Interviewer: How does a nanobody grip a surface where greasy methionines and aromatic rings lie among charged side chains? That is the problem at this site on the PB1 domain of Arabidopsis thaliana NLP3.

The target is: GMKVKAMFGDSMLRMSLLPHSRLTDLRREIAKRFGMDDVLRSNFSLKYLDDDQEWVLLTCDADLEECIQVYKSSSLKETIRILVHHP

The starting nanobody is: QVQLVESGGGMVQPGGSLRLSCAASGFTFRYSTMSWVRRAPGKGPEWVSVIEFGGGPTSYADSVEGRFTISRDNAKNTLYLQMNSLKPEDTALYYCAREGYIDFKPYYYWGQGTQVTVSS

Computed backbone of the complex, before any changes:
């Protein structure tokens, strides 16, 4: 699967994104690894860094598929960078 | 501000055991990758062991694998290193280290260290 670096505050999680992962799968793993309580688990947002160096919100499976296609088609061959944010 | 305070060092005979502790404050401990690093007399720092979030994967330098065990207690914000079968070459100042990140780049924060001396 594709490699992911997810930042929350000044902490960084390294994980793999399996083929055909849904956004709920990604959110579940992030919440588990950061040990989020029920409130935070319900309310955090995710953004990925795209090929134009813009942070793009992940709100649905289509957003996640676009993220994957951006990184697969990128000449950068980089690990997916994700920001985890709690309003 | 990040604070890391190591304790549990001392003098021990070869084959003995010690347990090091590191009290952490000033950051969210349970979200942090933590490490033990040692500096032997006249030598540079050597990474000893690393533990990921929530008691996740651990790793060890070849020189200590099988003898040392890293662990953490997130409720007490404390990192541990259980050192068994100690050898004279384990003599060093042992530091607790926290891995932090700014813009996906790693930065390391260190305590003052605790001395471990293994001698006959």
């Amino acid at each position: 699967g594709m490699k992911v670096k997810a930042m929350f505050g000044d902490s960084m999680l390294r994980m793999s994104l399996l083929p055909h992962s849904r956004l709920t799968d990604l959110r579940r793993e992030i919440a588990k690894r950061f040990g989020m309580d029920d409130v935070l688990r319900s309310n955090f947002s995710l953004k990925y860094l795209d090929d134009d160096q813009e942070w793009v919100l992940l709100t649905c499976d289509a957003d996640l598929e676009e993220c994957i296609q951006v990184y697969k088609s990128s000449s950068l061959k980089e690990t997916i960078r994700i920001l985890v944010h709690h309003p | 501000q990040v604070q890391l305070v190591e304790s549990g060092g001392g003098m021990v005979q070869p084959g003995g055991s010690l347990r090091l502790s590191c009290a952490a404050s000033g950051f969210t401990f349970r979200y942090s990758t933590m490490s033990w690093v040692r500096r032997a007399p006249g030598k540079g720092p050597e990474w000893v062991s690393v533990i990921e979030f929530g008691g996740g994967p651990t790793s060890y330098a070849d020189s200590v694998e099988g003898r040392f065990t890293i662990s953490r207690d997130n409720a007490k914000n404390t990192l541990y290193l259980q050192m068994n079968s100690l050898k004279p070459e384990d003599t060093a100042l042992y530091y607790c280290a926290r891995e932090g990140y700014i813009d996906f780049k790693p930065y390391y924060y260190w305590g003052q260290g605790t001395q471990v001396t293994v001698s006959s």

Designer: It has to cover the nonpolar groups while leaving the charges with partners or water. Every structure and change in binding here comes from computation, with nothing measured. At the start, binder Tyr31, Phe53, Tyr101 and Phe104 rest against the target, and binder Arg98 pairs with target Asp10. Numbering runs sequentially along each chain.

Interviewer: What does changing the binder's phenylalanine 104 to tyrosine do in CDR3?

Designer: Computed binding goes down. Phenylalanine lies against target Lys5, Met7, Met12, Trp55, Arg81 and Leu83. Tyrosine loses Leu83 and hydrogen bonds to the target's Ile82 backbone, which may not repay the cost of taking its hydroxyl out of water.

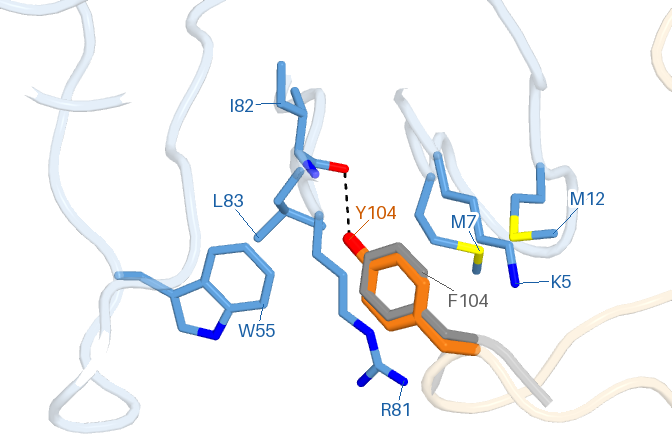
Phenylalanine 104 to tyrosine, with the old side chain gray, the new one orange, and target residues including Ile82 and Leu83 blue. Throughout, dashed lines are the polar contacts of just the one model drawn; only those that persist from model to model count as bonds in the text.

Interviewer: And glycine 54 to leucine, in CDR2?

Designer: It scores below the starting design. Glycine has no steady target contact here, and the mutant cannot be placed reliably, so contacts leave this unexplained. The loop may need glycine's flexibility.

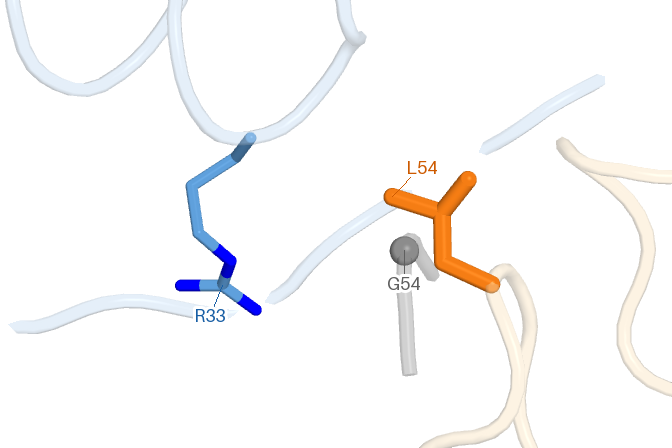
Glycine 54 to leucine, beside target Arg33.

Interviewer: What about phenylalanine 104 to methionine?

Designer: That scores below the start too, with no dependable model of the complex. Methionine is nonpolar but flexible, so the patch around target Met7 and Trp55 may prefer a flat, rigid ring.

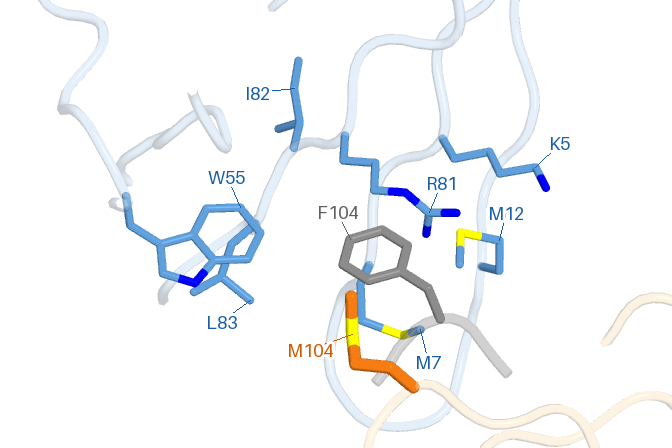
Phenylalanine 104 to methionine, with target Met7, Met12 and Trp55.

Interviewer: How does arginine 30 to tyrosine fare in CDR1?

Designer: Computed binding falls. Arginine only grazes target Phe34 and Gly35, and the mutant's placement is uncertain, so the contacts offer no clear cause.

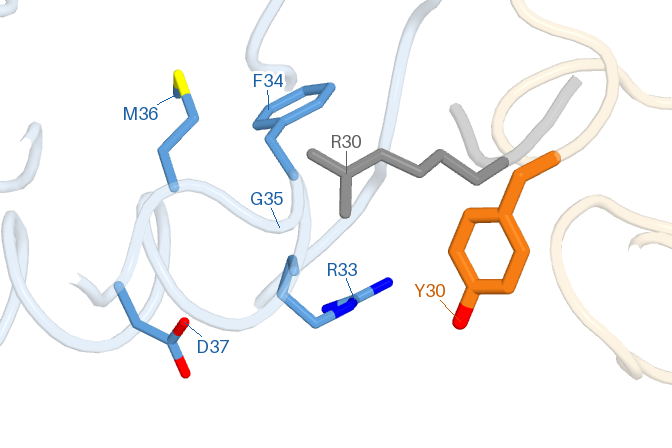
Arginine 30 to tyrosine, near target Phe34, Gly35 and Asp37.

Interviewer: And phenylalanine 53 to tyrosine, in CDR2?

Designer: This mutant scores below the start. Phenylalanine covers target Met12, Leu13 and Phe34, whereas tyrosine keeps only Leu13 and hydrogen bonds to target Arg33. Binder Tyr109 gains a hydrogen bond to target Asp10, and binder Phe104 leaves target Leu83. The new polar contacts apparently cannot replace the lost packing.

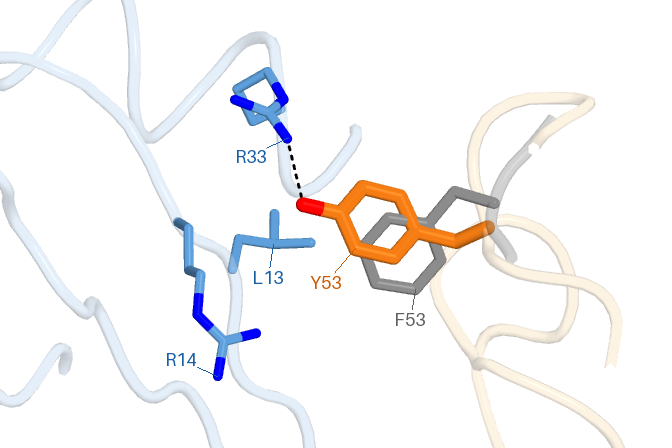
Phenylalanine 53 to tyrosine near target Leu13 and Arg33, with the old binder laid onto the new pose.

Interviewer: What happens with phenylalanine 104 to glycine?

Designer: Computed binding drops sharply, and no trustworthy arrangement emerges. Removing the side chain presumably leaves the target's methionines and Trp55 uncovered, and may also loosen the loop.

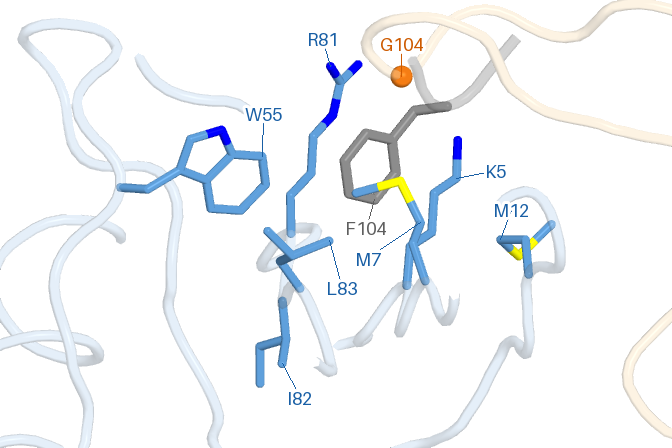
Phenylalanine 104 to glycine, with target Met7, Met12 and Trp55.

Interviewer: Suppose arginine 30 to glutamine comes with serine 32 to methionine?

Designer: The pair scores far below the start. Both original CDR1 residues touch lightly, arginine at target Phe34 and Gly35, serine at target Ser11. Methionine might crowd that space, but the complex is uncertain and neither substitution can be singled out.

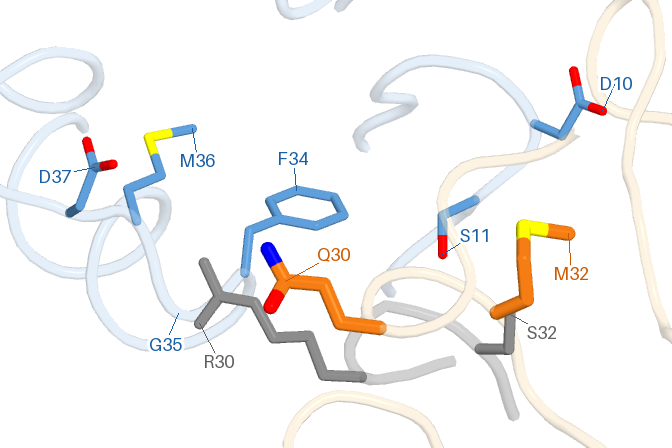
Arginine 30 to glutamine and serine 32 to methionine, near target Ser11 and Phe34.

Interviewer: What about arginine 98 to glutamine, in CDR3?

Designer: Computed binding goes down a long way. Arginine forms a salt bridge with target Asp10, which neutral glutamine cannot reproduce. The mutant has no reliable placement, suggesting that this charge pair helps anchor the nanobody.

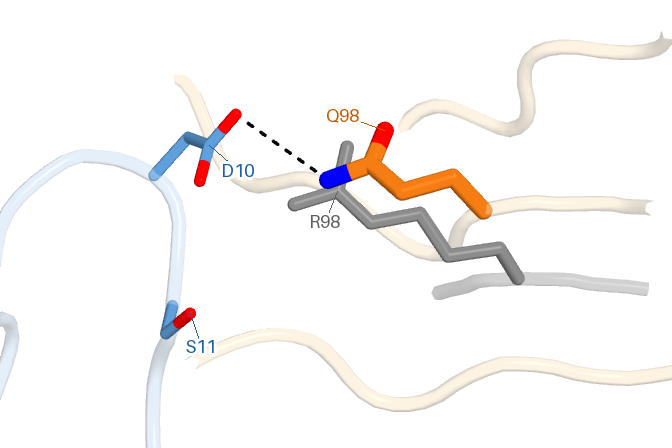
Arginine 98 to glutamine, beside target Asp10 and Ser11.

Interviewer: And serine 32 to threonine with phenylalanine 53 to methionine?

Designer: Together they score below the start. Threonine, like serine, just brushes target Ser11. Methionine keeps target Leu13 and Phe34 but trades Met12 for Ser11. Binder Glu52 gains a salt bridge to target Arg33 and binder Tyr101 reaches Ser11, while binder Phe104 loses target Leu83. The missing ring may matter, though its effect is not isolated.

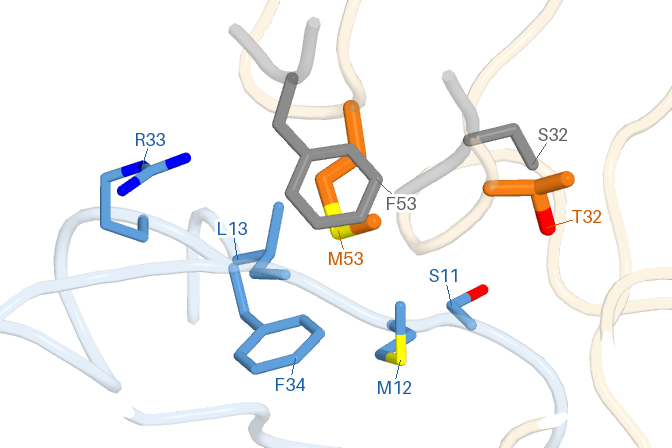
Serine 32 to threonine and phenylalanine 53 to methionine, with target Ser11, Met12 and Leu13.

Interviewer: How about phenylalanine 53 to arginine plus phenylalanine 104 to histidine?

Designer: Computed binding falls steeply, leaving no credible docked structure. Both rings originally touch target Met12 and its neighbors, so making both positions polar probably sacrifices hydrophobic packing.

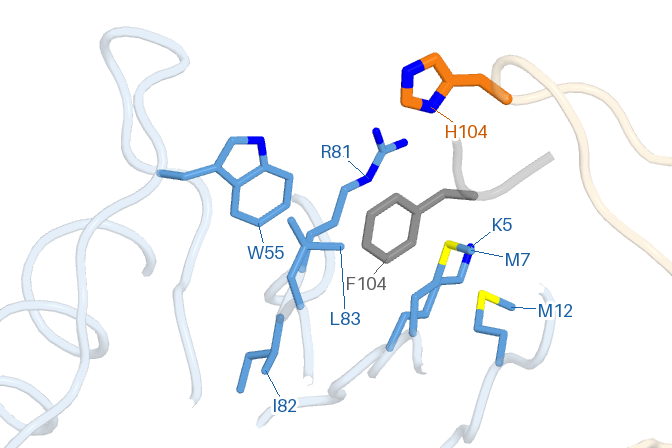
Phenylalanine 104 to histidine near target Met12 and Trp55, with the mutant laid onto the earlier pose.

Interviewer: What comes of arginine 30 to tyrosine with tyrosine 31 to leucine?

Designer: It scores below the start. Position 30 still only skims the target. Leucine keeps the backbone hydrogen bond to target Ser11 and contact with Phe34, but loses Phe8. Binder Phe53 also loses target Met12 and Phe34, and binder Phe104 loses target Leu83, so the cost may lie beyond CDR1.

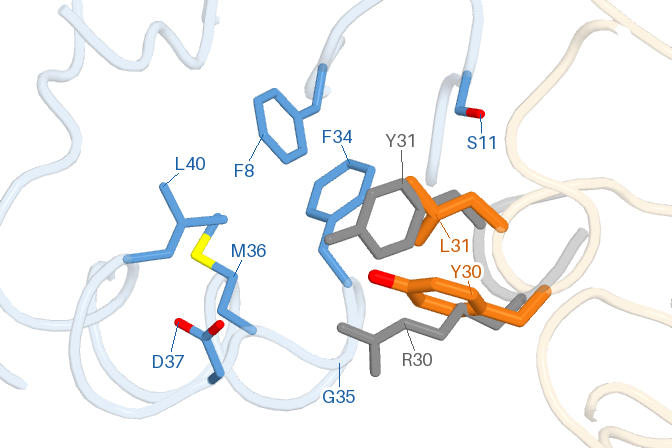
Arginine 30 to tyrosine and tyrosine 31 to leucine, near target Phe8, Ser11 and Phe34.

Interviewer: And tyrosine 31 to threonine?

Designer: Computed binding goes up, making this the best design so far, and Thr31 carries forward. Threonine gives up target Phe8 but keeps Phe34 and the backbone bond to Ser11, and adds a side-chain hydrogen bond to that serine. Binder Arg30 now bonds to the target's Phe34 backbone and binder Glu52 pairs with target Arg14, although binder Phe104 loses target Leu83. A short side chain with a hydroxyl seems to suit this polar spot.

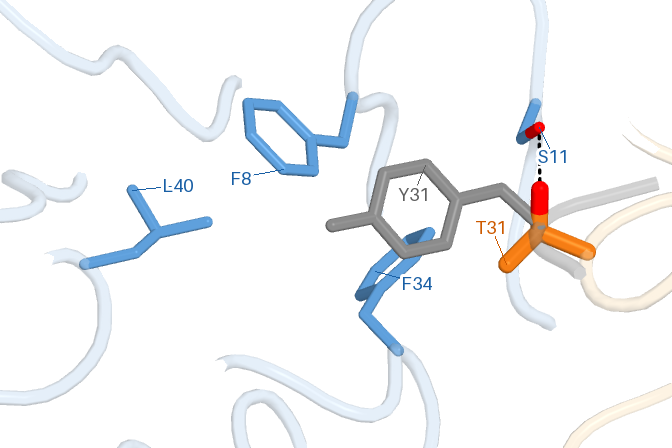
Tyrosine 31 to threonine, with target Phe8, Ser11 and Phe34.

Interviewer: From there, what do glycine 54 to isoleucine and phenylalanine 104 to valine do?

Designer: They score far below the best design so far, with no convincing placement. Glycine's backbone now hydrogen bonds to target Arg33, which branched isoleucine could disturb, while valine probably cannot span the ring's patch. Either or both could be responsible.

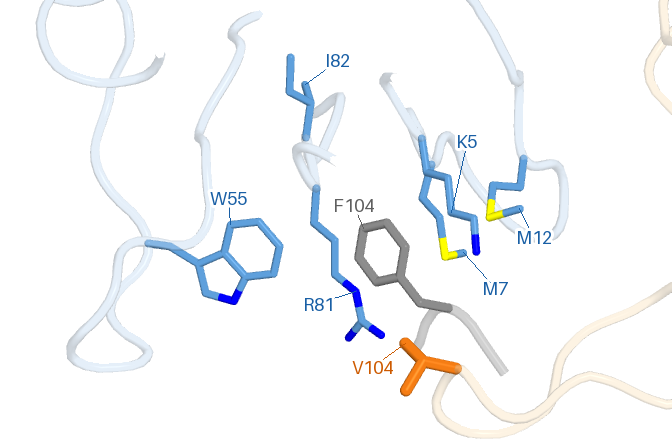
Phenylalanine 104 to valine near target Met7 and Trp55, with the mutant laid onto the earlier pose.

Interviewer: What about glutamate 52 to serine, in CDR2?

Designer: Computed binding goes down. The salt bridge to target Arg14 disappears, and serine makes no lasting contact, probably because it is short and uncharged.

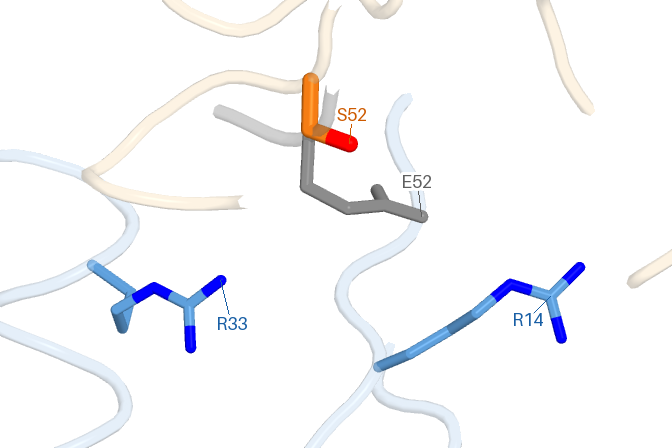
Glutamate 52 to serine, with target Arg14 and Arg33.

Interviewer: And threonine 33 to leucine in CDR1, with glycine 100 to lysine in CDR3?

Designer: That mutant scores far below the best design so far. Where the originals hardly touch the target, leucine meets its Leu13 and lysine its Asp10. Binder Glu52 moves from target Arg14 to Arg33 and Leu13, and binder Phe53 gains target Ser11. However, the newly gained hydrogen bonds of binder Arg30 and Thr31 vanish, suggesting that the added bulk shifts the fit.

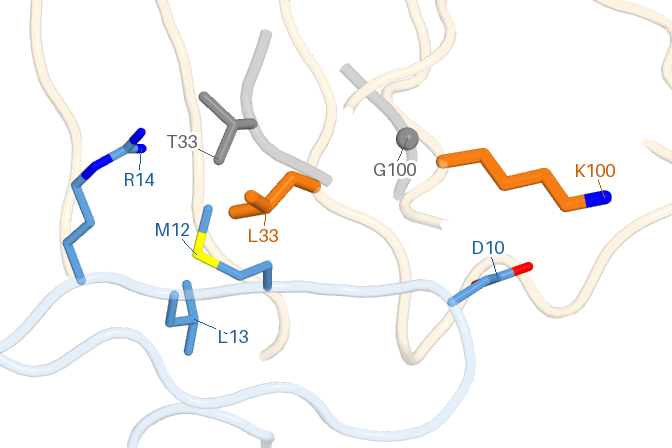
Threonine 33 to leucine and glycine 100 to lysine, near target Asp10 and Leu13.

Interviewer: How do glycine 55 to tryptophan in CDR2 and tyrosine 101 to valine in CDR3 fare?

Designer: They score above the best design so far, and both are kept. Glycine grazes target Arg33, and tryptophan only brushes Lys32 and Arg33. Valine loses tyrosine's hydrogen bond to target Arg14 but keeps Met7, Met12 and the backbone bond to Asp10, against which it now also rests. Binder Phe53 gains target Arg33, and binder Phe104 gains target Ile82. The loops may settle more closely, but neither substitution earns the credit alone.

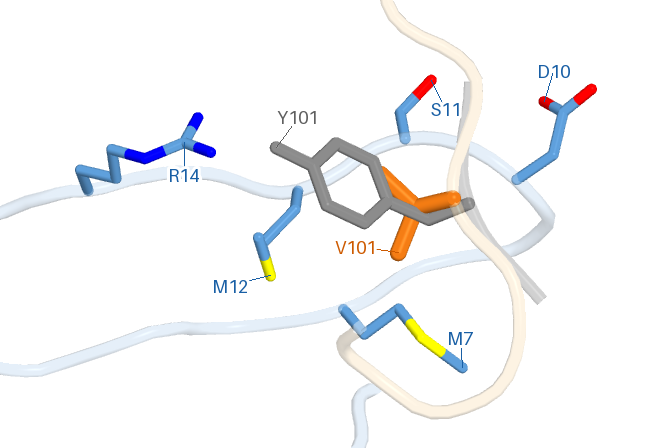
Tyrosine 101 to valine, with target Met7, Asp10 and Met12.

Interviewer: And arginine 30 to valine with threonine 31 to valine?

Designer: Computed binding drops greatly, and the modelled complex is unreliable. Valine resembles threonine in shape, but neither new side chain can hydrogen bond, so the side-chain links to target Ser11 and the Phe34 backbone are presumably lost.

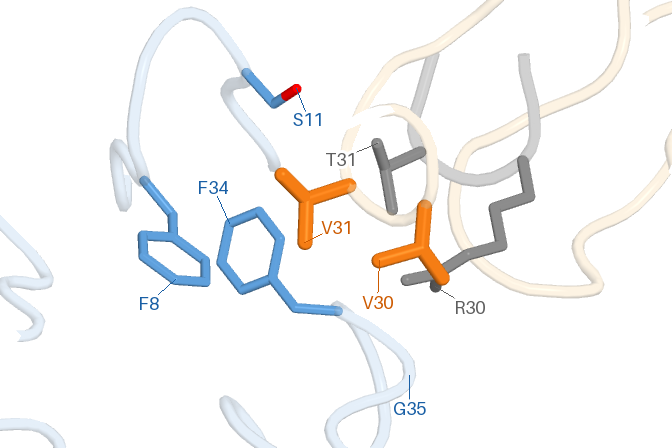
Arginine 30 to valine and threonine 31 to valine, near target Ser11 and Phe34.

Interviewer: Which design is best overall?

Designer: The one combining tyrosine 31 to threonine, glycine 55 to tryptophan and tyrosine 101 to valine. It scores far above the start, with a confidently predicted interface.

Its sequence is: QVQLVESGGGMVQPGGSLRLSCAASGFTFRTSTMSWVRRAPGKGPEWVSVIEFGWGPTSYADSVEGRFTISRDNAKNTLYLQMNSLKPEDTALYYCAREGVIDFKPYYYWGQGTQVTVSS

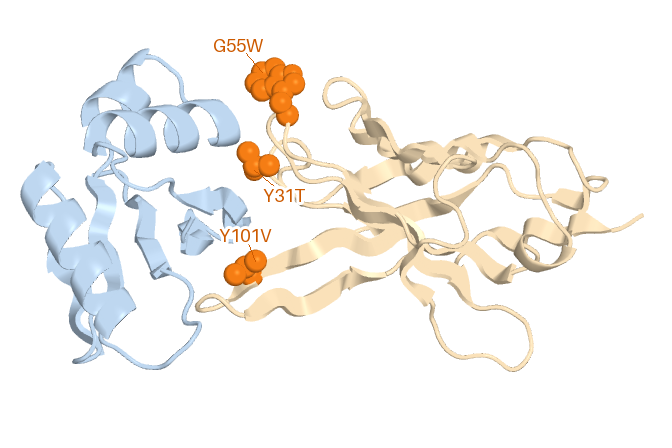
The final complex, with the target pale blue, the binder pale orange and the substituted side chains as orange spheres.

Interviewer: So what does this target want from a binder?

Designer: The predictions favor phenylalanine at binder position 104, over target Met7, Met12 and Trp55, and at 53, against target Met12, Leu13 and Phe34. They also favor matched charges: binder Arg98 with target Asp10 and, in the final model, binder Glu52 and Glu99 with target Arg33 and Arg14 respectively. Binder Thr31 offers target Ser11 a small hydroxyl-bearing partner, while binder Arg30 and the Gly54 backbone add hydrogen bonds. Compact Val101 is favored together with the binder's Trp55.

The predictions argue against replacing either phenylalanine, even with tyrosine, neutralizing binder position 52 or 98, or enlarging position 54. They also discourage adding bulk at 33 and 100 together, or making both 30 and 31 nonpolar.